The target was single-stranded DNA-binding protein from Chloroflexota.

Target sequence: MNKLILIGNLGRDPEMNYTQQGVAVTKFSLAVSRTSRSSTGERQTETEWFNITAWRQLAETCASYLKKGQKVYIEGRLQSRKYTDRNGVERTAYDVIANEMEMLTPKNQQPSDGGSDSYLNGPDDDGLGDLEDHPF

Starting minibinder sequence: GREEIEATIRMLIRMLRALDVEIDLAYSRLDYLENAPRRDGREIRRVKRRIERLERMYSRVQSILYAFLEENGLDPYDVKREYPHQ

Structure prediction before any mutation:
Amino acid sequence: MNKLILIGNLGRDPEMNYTQQGVAVTKFSLAVSRTSRSSTGERQTETEWFNITAWRQLAETCASYLKKGQKVYIEGRLQSRKYTDRNGVERTAYDVIANEMEMLTPKNQQPSDGGSDSYLNGPDDDGLGDLEDHPF
Amino acid sequence: GREEIEATIRMLIRMLRALDVEIDLAYSRLDYLENAPRRDGREIRRVKRRIERLERMYSRVQSILYAFLEENGLDPYDVKREYPHQ
């Protein structure tokens, strides 16, 4: 069985393209972080980056709804490939071919587009529009 | 009975999901081959034929599912909500 489940944040907006056959493909990177403690008790955060590829209808869904920084659930399969870098060193790249995506960042937690409303008094004080990875 | 109907629906949905996975893996393989420095025309044709077979199988299984749902008075939209990850 080859199944990978990831929860993480998008590193940038997804890029959607169409192949020569007219098939939609969307690519984005996902930052998956793990917090642990060192031997001295200090918090350490380690971040692993995954390259996500979505095809067909899922590609269109990802491109339409996902933006930089959003927290998402991704289920897919891991593919590896080998390549030679510009220095002649053989390396392995990993791609995740997504089969499912679910957004974990609630839509109402994004800042409103306050361009029209920014004429309101003084500083932007809505206090709630901040984009955070906060599921409540 | 109802248990047999639900078991059949779960089986057909699992088949569709497995086909979706294989189709997307095949598209990923095709993209790699078409963008490789040296194109392998034989392998490209093989992968394209595999995609066509998988898509035909998907269509057949989907047709079977929808016919089965209609025979049992079930709405495909409601079934998709009940089995979103299968």

All structures and binding effects described here were computed, not measured.

The first step made the binder edit Pro84Arg, and the predicted call was better. This loop proline had no steady target contact, whereas arginine grazed the target's Glu100 and Glu102. Charge attraction may have helped, although the pose also shifted. The variant became the parent sequence, the best design so far.

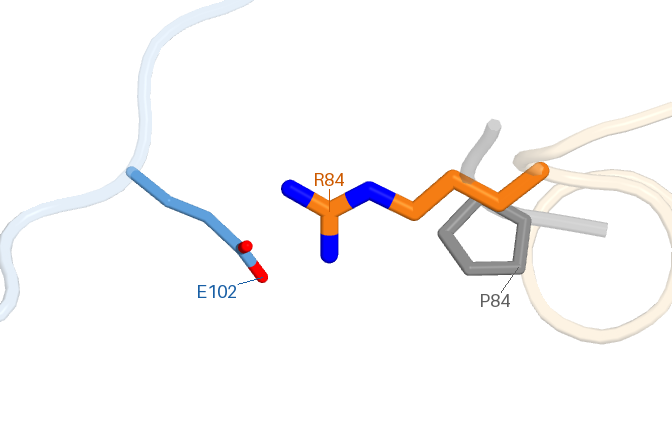
Pro84Arg near target Glu102, with the old side chain gray, the new one orange and target residues blue. Here and below, any dashes link polar atoms that lie close in one sampled model; the description keeps to bonds found in a majority of the models.

With Leu25Tyr in helix 1, the binder was predicted to grip about as tightly as the parent sequence. Leucine had packed against the target's Arg77 and Ile97, while tyrosine kept only Arg77. Binder Val21 lost its Arg77 contact and binder His85 gained a hydrogen bond to target Glu100, perhaps in compensation. Leucine was retained.

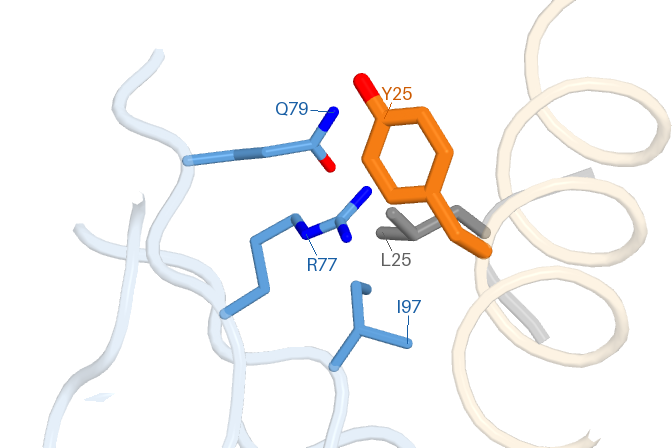
Leu25Tyr beside target Arg77, Gln79 and Ile97.

Our model suggested that Tyr27Trp greatly hindered recognition of the target. The helix 1 tyrosine had rested against the target's Val23, Trp55 and Arg56, and the variant could not be placed reliably. The larger indole may not have fitted this surface. Tyrosine stayed.

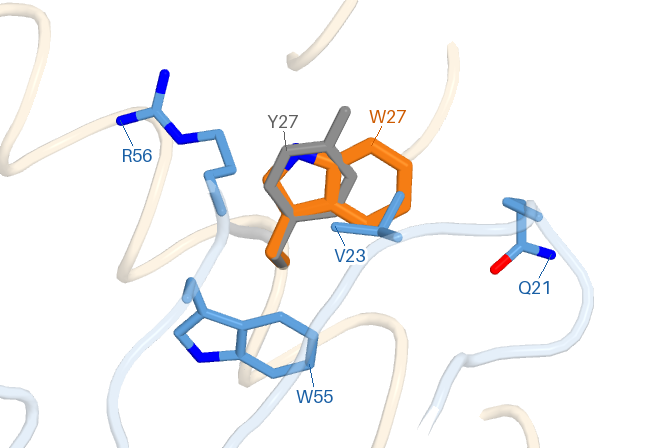
Tyr27Trp, overlaid on the earlier pose, with target Gln21, Val23, Trp55 and Arg56.

For Ile23Met, the predicted call was far worse. Isoleucine in helix 1 had packed against target Arg56, but methionine left the binding mode uncertain. A compact, branched side chain possibly supported the arginine better than a flexible one. The edit was discarded.

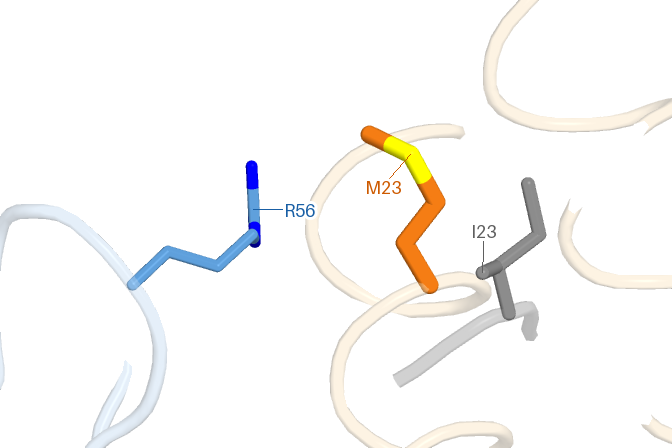
Ile23Met beside target Arg56.

Once Asp24Gln, Tyr27Ile and Leu30His were made together in helix 1, the expected grip was far looser. Asp24 had touched target Trp55 and formed a salt bridge with Arg56, Tyr27 had packed against both and Val23, and Leu30 had brushed target Gln21. No dependable pose emerged. Losing the ring and salt bridge was a plausible cause, but no edit was isolated and none was kept.

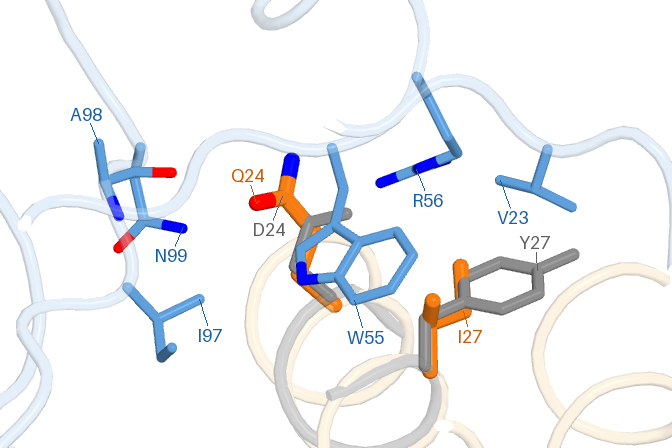
Asp24Gln and Tyr27Ile, overlaid on the earlier pose, near target Val23, Trp55 and Arg56.

The model indicated that Lys48Leu, in helix 2, hindered recognition. Lysine had made only a glancing contact with target Gln21, which hardly explained why the variant lacked a reliable pose. Lysine remained.

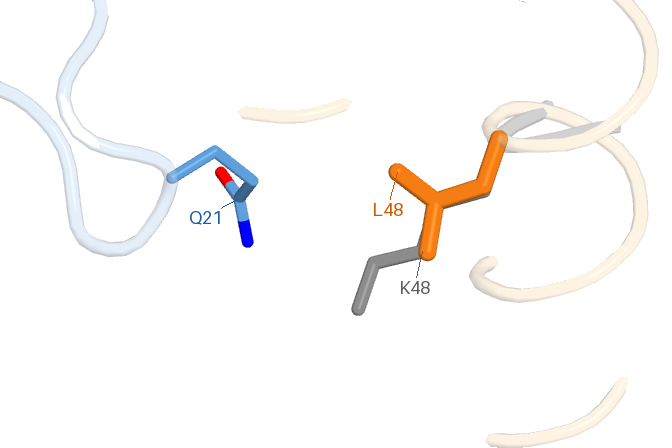
Lys48Leu near target Gln21.

Asp24Asn drew a prediction of far better binding. Asparagine kept the packing against target Trp55, exchanged the Arg56 salt bridge for a hydrogen bond, and added another to the backbone of target Ala98. Binder Ser28 also gained a hydrogen bond to Trp55. An amide can donate as well as accept hydrogen bonds, which probably suited this site better than a similarly sized carboxylate. This became the parent sequence.

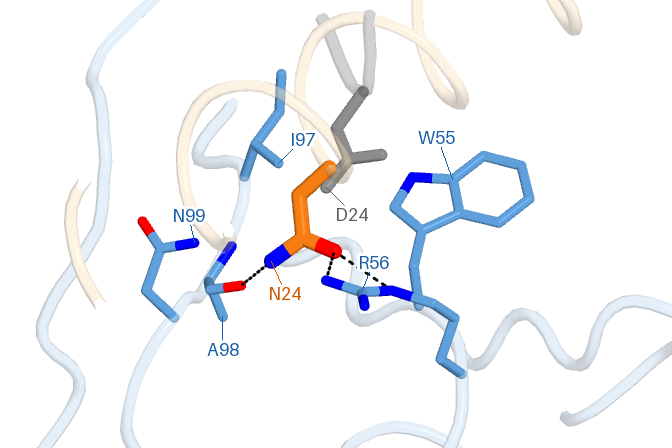
Asp24Asn among target Trp55, Arg56, Ile97, Ala98 and Asn99.

With Asp20Asn, Val21Ala and Ser28Thr in helix 1, the binder was expected to grip more tightly. Position 20 kept its backbone hydrogen bond to target Arg56, while its salt bridge there became a hydrogen bond. Alanine merely skimmed target Asn99, where valine had packed, and threonine preserved serine's hydrogen bond to Trp55 and packing against Ile97. Binder Arg84 gained packing against Glu102, and Leu25 lost Ile97. No single edit could be credited, and all three were carried forward.

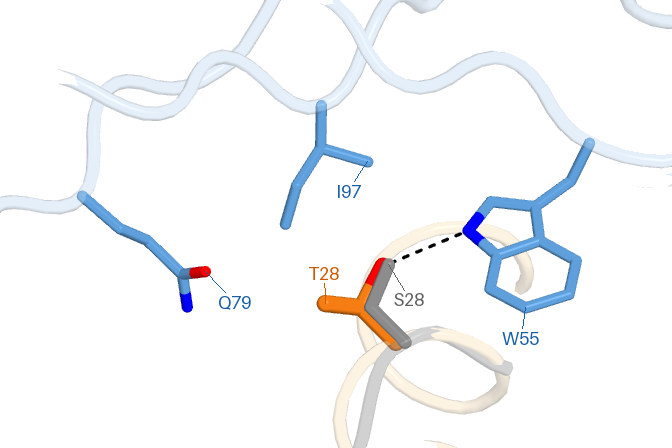
Ser28Thr with target Trp55, Gln79 and Ile97.

Our model suggested that Asn24Gly, Leu25Arg and Glu34Lys together severely impaired recognition. In helix 1, Asn24 had packed against target Trp55 and hydrogen-bonded to Arg56, Asn99 and the Ala98 backbone, Leu25 had lain against Arg77, and Glu34 had hydrogen-bonded to Gln21. The variant's placement was uncertain. Removing the amide and bringing two arginines together could each have contributed. The set was dropped.

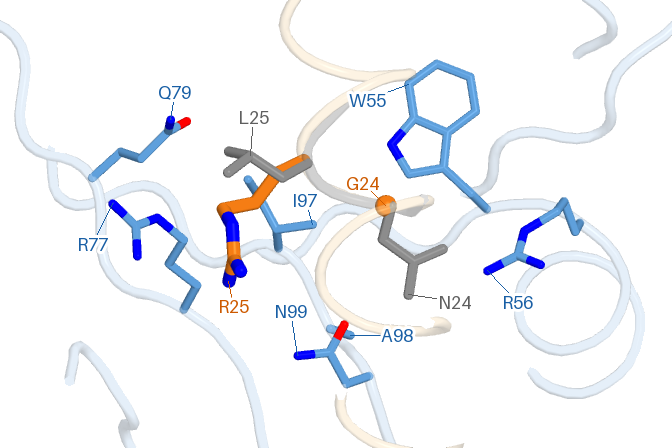
Asn24Gly and Leu25Arg, overlaid on the earlier pose, near target Trp55, Arg56, Arg77, Ala98 and Asn99.

For Leu25Met, the predicted call was no real difference. Methionine kept leucine's packing against target Arg77 and also reached Gln79 and Ile97. Taken with the tyrosine result, this implied that the site tolerated several bulky, uncharged side chains without rewarding extra contact. Leucine was again retained.

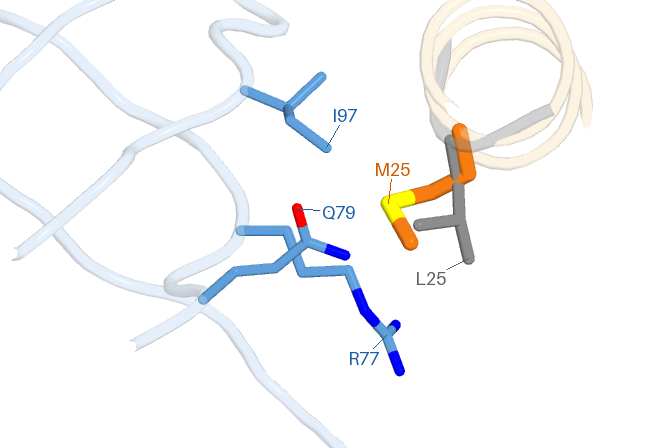
Leu25Met beside target Arg77, Gln79 and Ile97.

After Arg17Glu and Asn20Gly in helix 1 and Tyr66Pro in helix 2, the modelled grip was far looser. Arg17, though near the target's like-charged Lys3, had formed salt bridges with Glu75 and Glu100; glutamate instead put a negative charge beside Glu100. Gly20 lost the hydrogen bonds to target Arg56, and Pro66 lost the packing and backbone hydrogen bond to Phe136. The pose shifted, and binder Ile13, Leu16 and Tyr58 also left Phe136. Repulsion and helix disruption may both have mattered, and the edits were rejected.

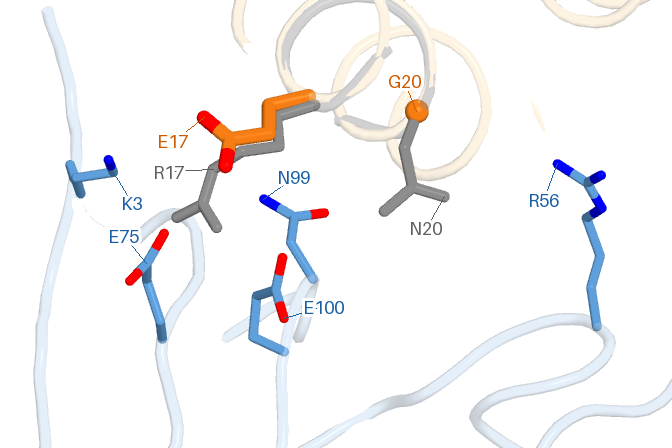
Arg17Glu and Asn20Gly near target Lys3, Arg56, Glu75 and Glu100.

The model indicated that Leu65Pro weakened recognition. Proline still packed against target Phe136, but neighbouring contacts rearranged. Binder Tyr58 left Phe136, and Tyr66 and Tyr77 lost hydrogen bonds to the target backbone, while Tyr66, Leu69 and Lys80 made new contacts with the target's C-terminal tail. Proline, lacking a backbone amide hydrogen, probably distorted helix 2. Leucine stayed.

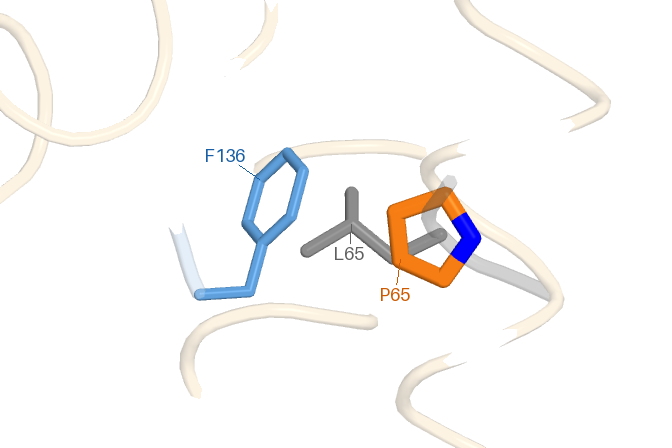
Leu65Pro beside target Phe136.

Glu55Leu, in helix 2, was predicted to be far worse. Glutamate had only brushed target Arg56, yet the variant had no trustworthy pose. Longer-range charge attraction may have been lost, but the contacts alone did not account for so large an effect. Glutamate was kept.

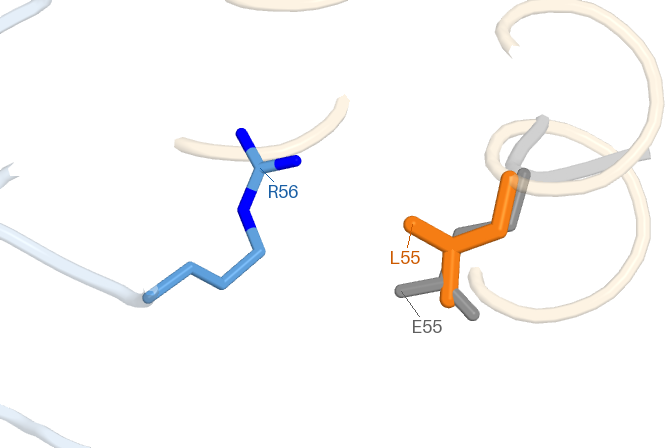
Glu55Leu, overlaid on the earlier pose, near target Arg56.

With Tyr66Val, the binder was expected to hold the target about as firmly as the parent sequence. Valine gave up tyrosine's packing and backbone hydrogen bond to target Phe136. Binder Tyr77 also lost its hydrogen bond to the Asp133 backbone, and binder Arg81 its salt bridge with Asp130. These tail contacts appeared dispensable, although the edit was not adopted.

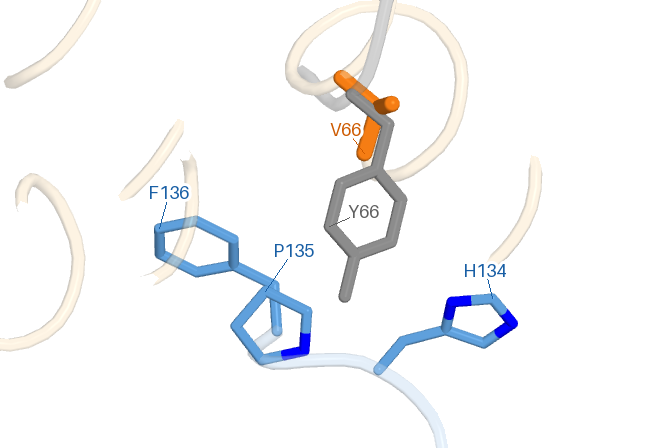
Tyr66Val near target His134, Pro135 and Phe136.

Our model suggested that Pro76Phe, in helix 3, hindered recognition. Proline had packed against target Pro135, whereas phenylalanine met Phe136. Binder Arg17 and Asn20 gained contacts with the tail, but Tyr58 lost its packing against Phe136, and Gln62 and Tyr66 lost their hydrogen bonds to its backbone. The bulky ring seemed to displace the tail, and proline was retained.

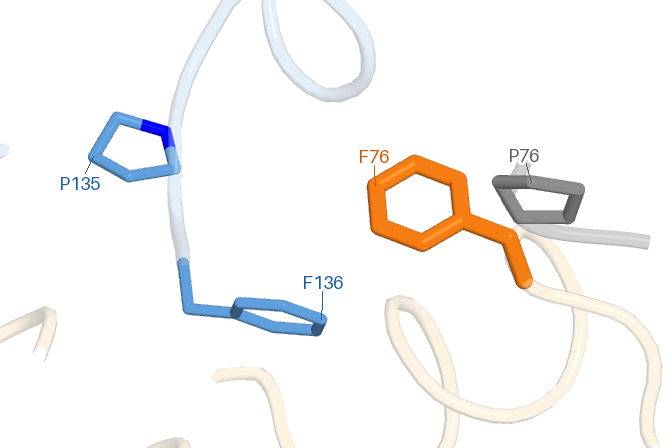
Pro76Phe with target Pro135 and Phe136.

For Tyr27Val, Gln62Phe and Tyr77Ile together, the predicted call was far worse. Tyr27 had covered target Val23, Trp55 and Arg56, and Gln62 in helix 2 had hydrogen-bonded to the Phe136 backbone. Tyr77 in helix 3 had packed against Gly129, Asp130 and Pro135 and hydrogen-bonded to the Asp133 backbone. No credible pose was found. Replacing Tyr27 was a likely contributor, given its earlier sensitivity, though it was not isolated here. The parent sequence stood.

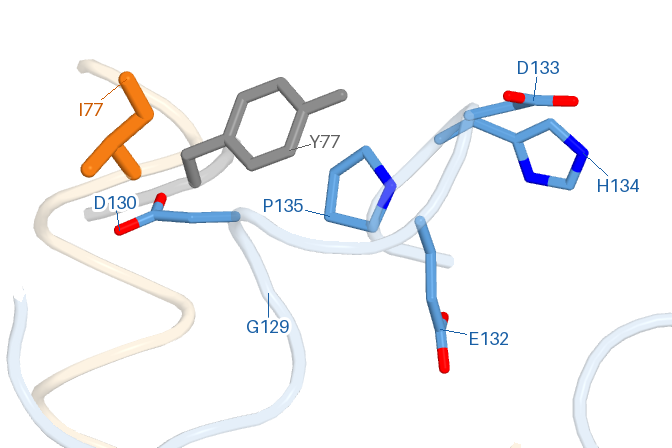
Tyr77Ile, overlaid on the earlier pose, near target Gly129, Asp130, Asp133 and Pro135.

The best design overall came from the eighth step and carried Asp20Asn, Val21Ala, Asp24Asn, Ser28Thr and Pro84Arg. It was predicted to bind far better than the starting design, through a confidently modelled interface.

Final sequence: GREEIEATIRMLIRMLRALNAEINLAYTRLDYLENAPRRDGREIRRVKRRIERLERMYSRVQSILYAFLEENGLDPYDVKREYRHQ

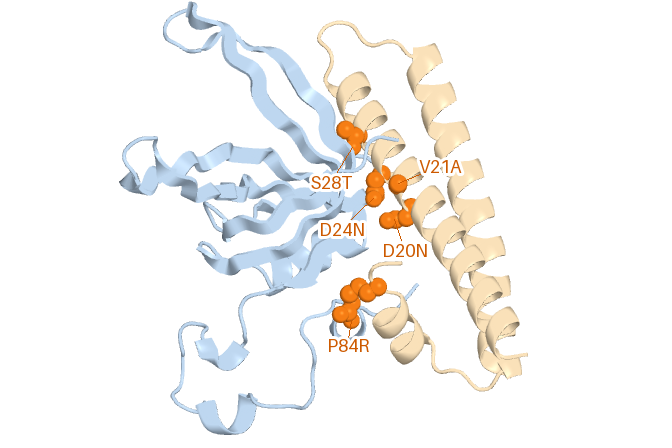
The final complex, with the target pale blue, the binder pale orange and side chains differing from the start as orange spheres.

Overall, the predictions favored a binder whose first helix lay against target Trp55 and Arg56. The clearest preferences were asparagine at binder position 24, for hydrogen bonding to Arg56, Ala98 and Asn99, and tyrosine at 27 and isoleucine at 23 for packing. Asn20, Ala21 and Thr28 were favored as a group, while position 25 accepted leucine, methionine or tyrosine. Positive charge appeared to suit the acidic surface: Arg84 ended in salt bridges with target Glu102 and Asp125, and Arg17 paired with Glu75 and Glu100, though it was never tested alone.

Around the target's Pro135 and Phe136, the predictions favored a largely nonpolar cradle including binder Leu65 and Pro76, with Tyr66 replaceable by valine. They argued against proline within helix 2, a bulky ring at 76, tryptophan at 27, methionine at 23, and leucine in place of Lys48 or Glu55, however marginal those two charged residues looked at the interface.